# Mutations in a nanobody against a probable phosphoglycerate mutase from Agromyces

Target, the probable phosphoglycerate mutase: MRLVRHGQTDWNAQGLIQGRQDIPLNDVGREQASEAAGRLVGLRYSAVVSSPLSRAAETARIIAAELGLASVEFEADLVEQELGAAEGTPWAELAEAFPGGAIPGIEPHARLIERAAAALERIGRLHDPGNVVVVSHGALINAITAHAARTRDQRPGPVANGSISEIEVLDGRIELVPELIAGSS

Starting nanobody (the binder), numbered sequentially like the target: DVQLVESGGGSVQAGGSLRLSCAASGRTSGLYVMAWFRQAPGKEREFVVAIDRSSGITSYADSVKGRFTISVDNAKDTVYLQMNSLKPEDTAVYYCAASLSVLFFPGNMDYWGLGTQVTVSS

All structures and outcomes here are computed predictions, not measurements.

## Trial 1: S54D and S101L

With S54D in CDR2 and S101L in CDR3, predicted binding is far worse than that of the starting design, which remains the running best. Binder S54 lies lightly against target R5, P158 and V159, whereas the aspartate grazes only V159. Leucine at 101 firms up a faint contact with target H109 but loses one with Q81. These small shifts do not explain so large a drop.

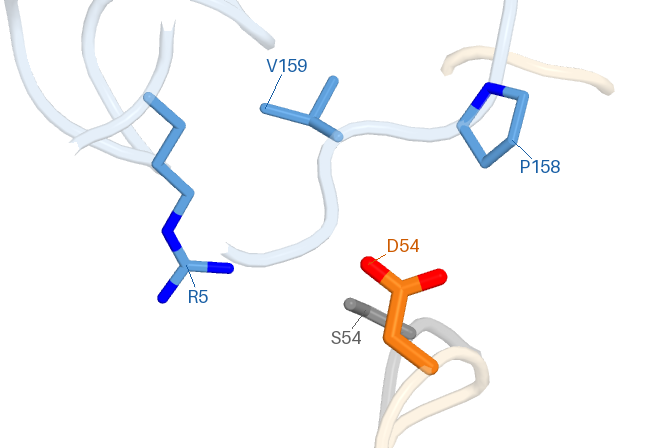
S54D beside target R5, P158 and V159, with the old side chain gray, the new one orange and target residues blue. These views use one predicted model apiece and draw its polar contacts as dashes; a bond that most other predictions lack is treated as absent in the text.

## Trial 2: S29M and R53K

For S29M in CDR1 with R53K in CDR2, the computed verdict on binding is steady. Methionine trades the serine's contacts with target R155 and P156 for one with A149, and lysine gives up the arginine's slight touch on target P158. Neither mutation is kept.

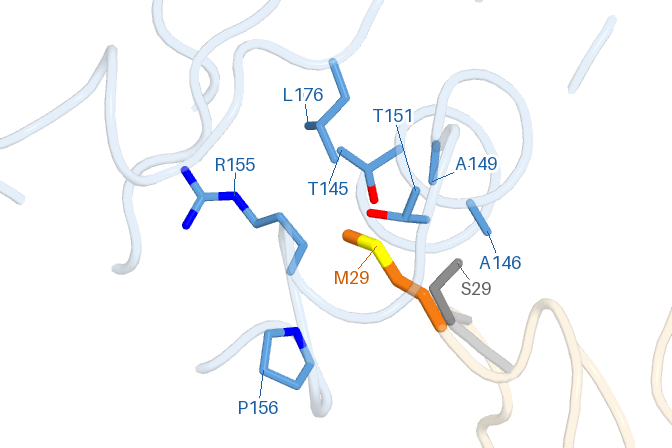
S29M near target A149, R155 and P156.

## Trial 3: G30R

The CDR1 variant G30R has lower predicted affinity than the running best and is dropped. The backbone of binder G30 hydrogen-bonds to target N142. Arginine instead bonds to the backbone of target T145 and lies along T145, A146 and A149, while binder L100 loses contact with target H109. The losses may outweigh the gains, and a charged group may suit this largely nonpolar patch poorly.

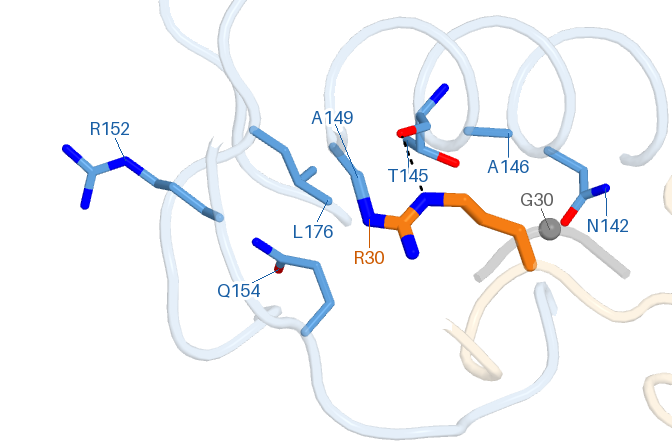
G30R with target N142, T145, A146 and A149.

## Trial 4: Y32W

On this prediction, Y32W in CDR1 would make binding much stronger. The tyrosine rests against target A139 and N142, and tryptophan keeps both while reaching G138. Glycine and alanine leave the helix surface open, which probably lets the broader indole ring lie close and bury more of it. This variant becomes the running best.

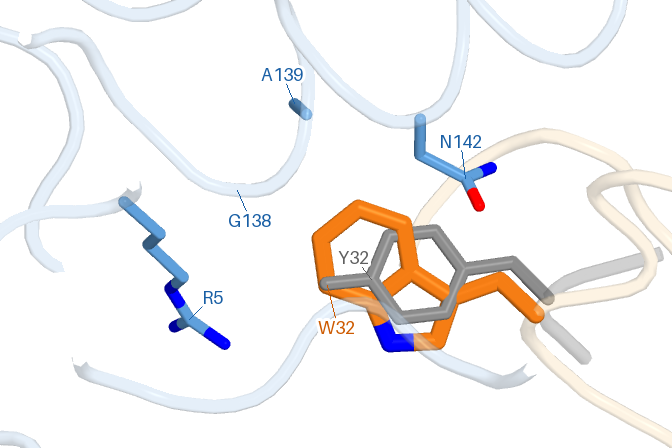
Y32W against target G138, A139 and N142.

## Trial 5: S29G and D110H

S29G in CDR1 with D110H in CDR3 is expected to leave the binder better able to bind the target. Position 29 stays marginal: serine now only brushes target A146, A149 and R155, and glycine brushes A146 and P156. Binder D110 has no stable contact, whereas histidine settles against target H109. That pairing of rings is a plausible source of the gain, though added loop flexibility from glycine could also contribute. Both mutations are carried forward.

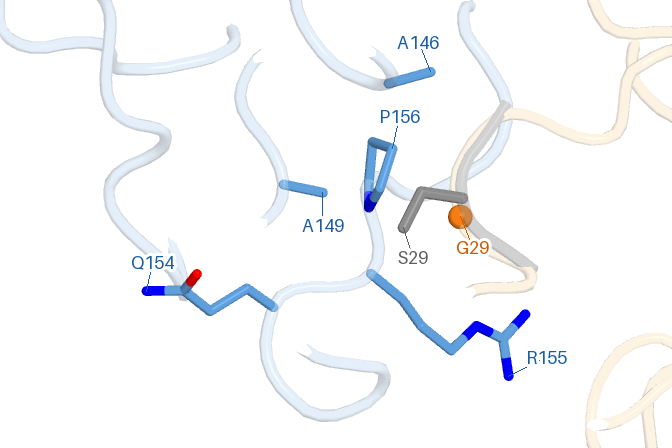
S29G near target A146, A149, R155 and P156.

## Trial 6: L103I

Modelled binding after L103I in CDR3 is on par with that of the running best. Both isomers nestle against target L83, I103 and I106, suggesting that this hydrophobic patch tolerates either branching pattern. The binder keeps its leucine.

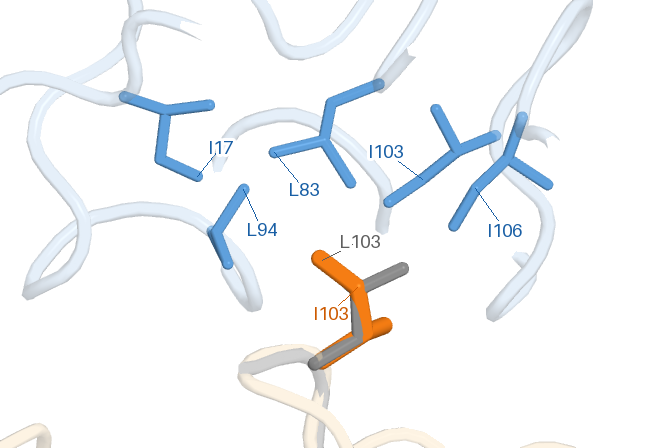
Binder L103I among target L83, I103 and I106.

## Trial 7: G30F

For G30F in CDR1, predicted binding is improved. Phenylalanine preserves the backbone hydrogen bond to target N142 and adds contacts with T145, A146, A149, R155 and L176. Nearby, the backbone of binder G26 gains a hydrogen bond to target Q154, binder R27 bonds to the backbone of target A146, and binder W32 reaches target P158. Unlike arginine, the uncharged ring seems to fill this site without displacing the main chain. G30F joins the running best.

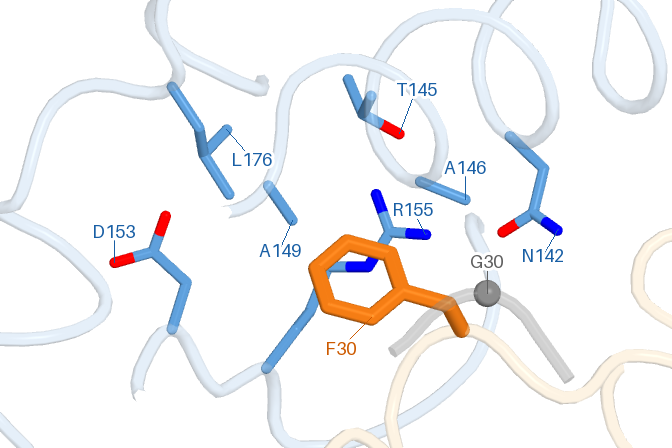
G30F among target N142, T145, A146, A149, R155 and L176.

## Trial 8: A50G and F104M

The variant with A50G in CDR2 and F104M in CDR3 has lower computed affinity than the running best and is set aside. Removing the methyl group at 50 leaves only a glancing contact with target W91. Methionine meets target W91, L94 and A95 as phenylalanine does, but without a rigid ring. Binder I57 gains contact with target A92, while binder F105 leaves target A95 and binder S54 loses a hydrogen bond to the backbone of target V159. Looser packing around W91 is a likely cause, and either mutation could be responsible.

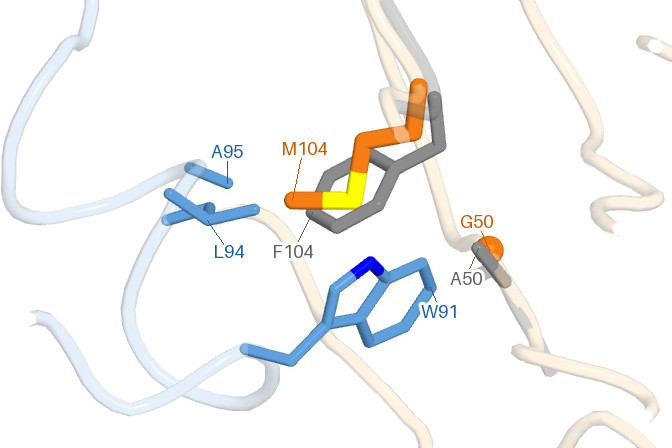
F104M and A50G with target W91, L94 and A95.

## Trial 9: A50V

On this prediction, A50V in CDR2 would make binding weaker. Valine touches target W91 just as alanine does, but binder V33 loses W91, binder V102 loses target L83, and binder W32 loses target V159. The branched side chain may be too bulky here, nudging its neighbours off the target. Alanine stays.

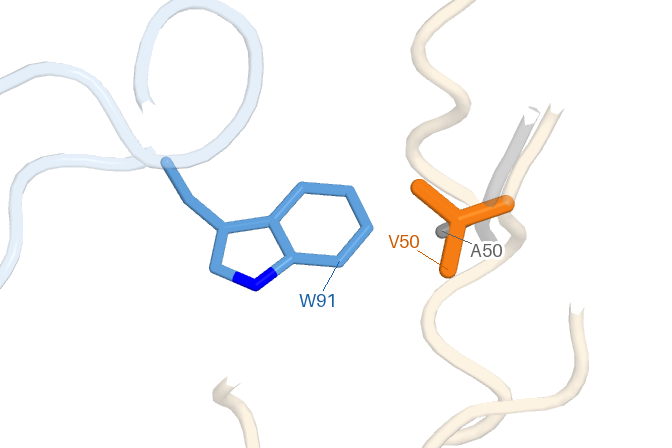
A50V beside target W91.

## Trial 10: L31I and S59Y

L31I in CDR1 with S59Y in CDR2 is expected to leave the binder far less able to bind. Isoleucine gives up the leucine's faint contact with target P158. Tyrosine still lies against target W91 and A92 but lacks the serine's hydrogen bond to the A92 backbone. Binder F47 and L100 lose target A95 and A146, respectively, although binder F105 gains target F98 and binder D62 moves away from the like charge of target E96. The missing hydrogen bond is a plausible cause, but the pair cannot be separated here, and neither is kept.

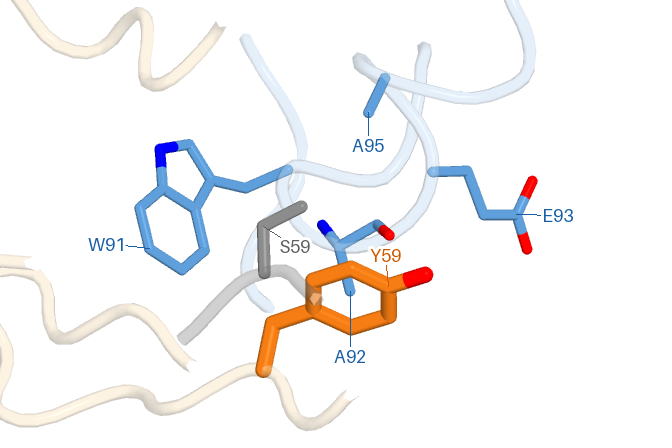
S59Y beside target W91, A92 and A95.

## Trial 11: D52V

Predicted binding after D52V in CDR2 is worse than that of the running best. Both side chains contact target W91, yet with valine, binder W32 loses target V159, and the hydrogen bonds from binder G26 to target Q154 and from binder S54 to the V159 backbone disappear. The aspartate is retained; it may help shape CDR2 in a way that a nonpolar residue cannot.

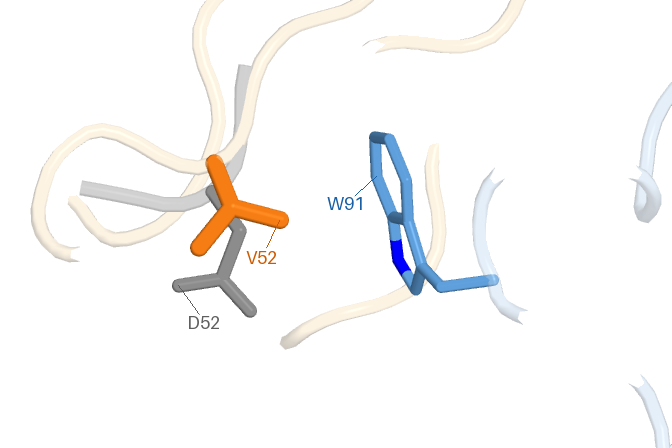
D52V beside target W91.

## Trial 12: T58I

For T58I in CDR2, the modelled verdict on binding is steady. Threonine and isoleucine both only skim target W91 and A92, so the extra hydrophobicity probably has little to act on. The running best is unchanged.

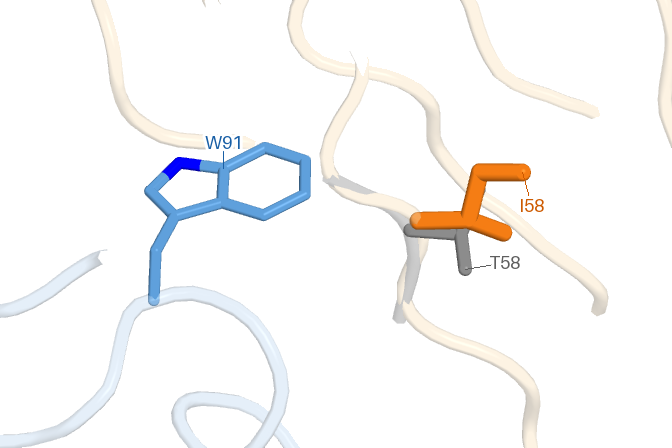
T58I near target W91.

## Trial 13: G29Y and W32I

The CDR1 variant with G29Y and W32I has far lower predicted affinity than the running best and is discarded. Tyrosine presses against target R155 and P156, in a loop that glycine only grazes. Isoleucine keeps target N142 but loses the tryptophan's contacts with G138, P158 and V159. Binder G26, F30 and R53 also part from target Q154, R155 and P158, respectively, while binder F105 gains target F98. Loss of the indole fits the gain seen in trial 4, though the tyrosine may also disturb the loop.

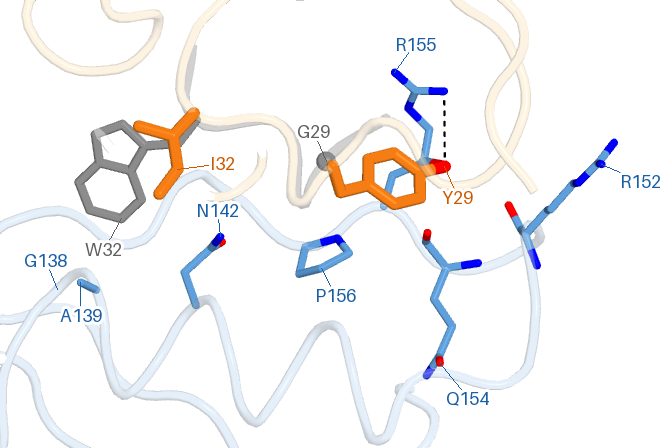
G29Y and W32I with target G138, N142, R155 and P156.

## Trial 14: L31V and S101T

On this prediction, L31V in CDR1 with S101T in CDR3 would leave binding about the same. Valine, like leucine, just brushes target P158. Threonine sits more firmly against target H109 than serine does, but binder H110 loses that residue, and binder L100 and V102 lose target A146 and L83, respectively. Gains and losses may cancel, and neither mutation is adopted.

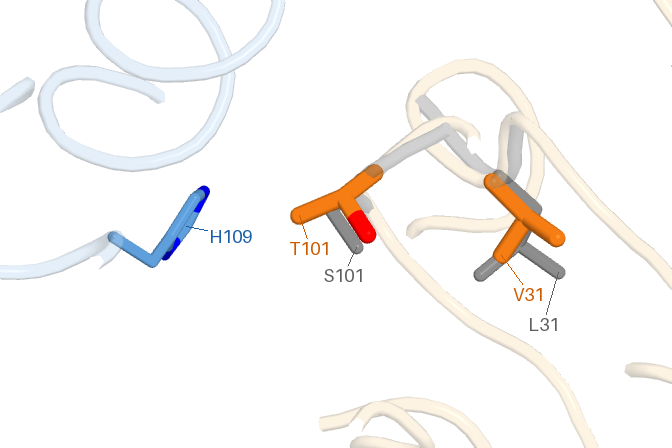
S101T and L31V, with target H109.

## Trial 15: F30L

F30L in CDR1 is expected to leave the binder less able to bind. Leucine retains the backbone hydrogen bond to target N142 and the contacts with T145 and A146, but falls short of A149, R155 and L176. Binder V102 also loses target L83. Hydrophobicity alone thus appears insufficient without the ring's reach, and phenylalanine stays.

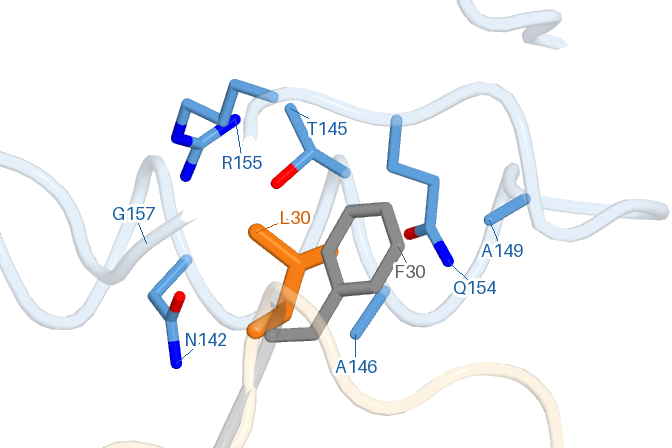
F30L with target N142, T145, A146, A149 and R155.

## Trial 16: S59L

Computed binding after S59L in CDR2 is far worse than that of the running best. Leucine keeps the contacts with target W91 and A92 but cannot replace the serine's hydrogen bond to the A92 backbone. Binder V102 loses target L83, and easing the like-charge approach of binder D62 to target E96 does not compensate. Together with trial 10, this suggests that the site needs a small hydrogen-bonding side chain. Serine is kept.

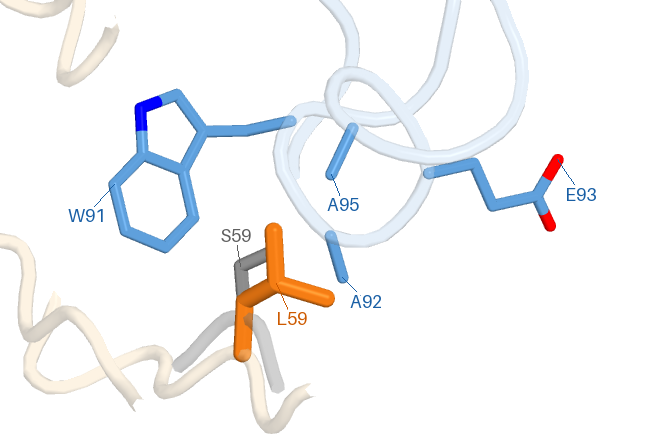
S59L beside target W91, A92 and A95.

## The final design

The overall best, from trial 7, carries S29G, G30F, Y32W and D110H. It has a confidently modelled interface and is predicted to bind far better than the starting design.

Final sequence: DVQLVESGGGSVQAGGSLRLSCAASGRTGFLWVMAWFRQAPGKEREFVVAIDRSSGITSYADSVKGRFTISVDNAKDTVYLQMNSLKPEDTAVYYCAASLSVLFFPGNMHYWGLGTQVTVSS

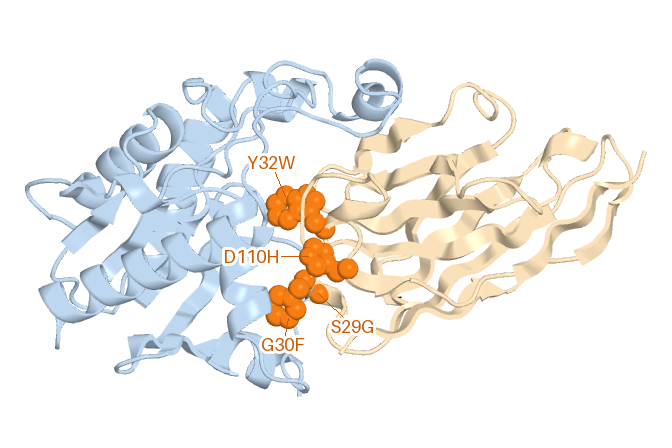
The whole final complex, with the target pale blue, the binder pale orange and side chains that differ from the start as orange spheres.

## What this target wants from a binder

In CDR1, the predictions favor large aromatic side chains. Binder W32 spans target G138, N142, P158 and V159, while binder F30 covers target T145, A146, A149, R155 and L176 and keeps its backbone bond to N142.

Around target W91, they favor the existing residues: small A50, polar D52 and especially S59, with its bond to the target's A92 backbone. In CDR3, hydrophobic V102, L103, F104 and F105 cover the patch around target L83, W91, L94 and A95, and isoleucine serves equally at 103. Binder H110 beside target H109 is favored, though tested only together with G29. Positions 31 and 58 look peripheral and accept the modest changes in trials 12 and 14.

The predictions argue against arginine or leucine at 30, valine at 50 or 52, and bulky replacements for S59. The pairs S54D with S101L, A50G with F104M, and G29Y with W32I are also disfavored. An added contact appears to be worth little when it costs a hydrogen bond or pulls neighbouring residues off the target.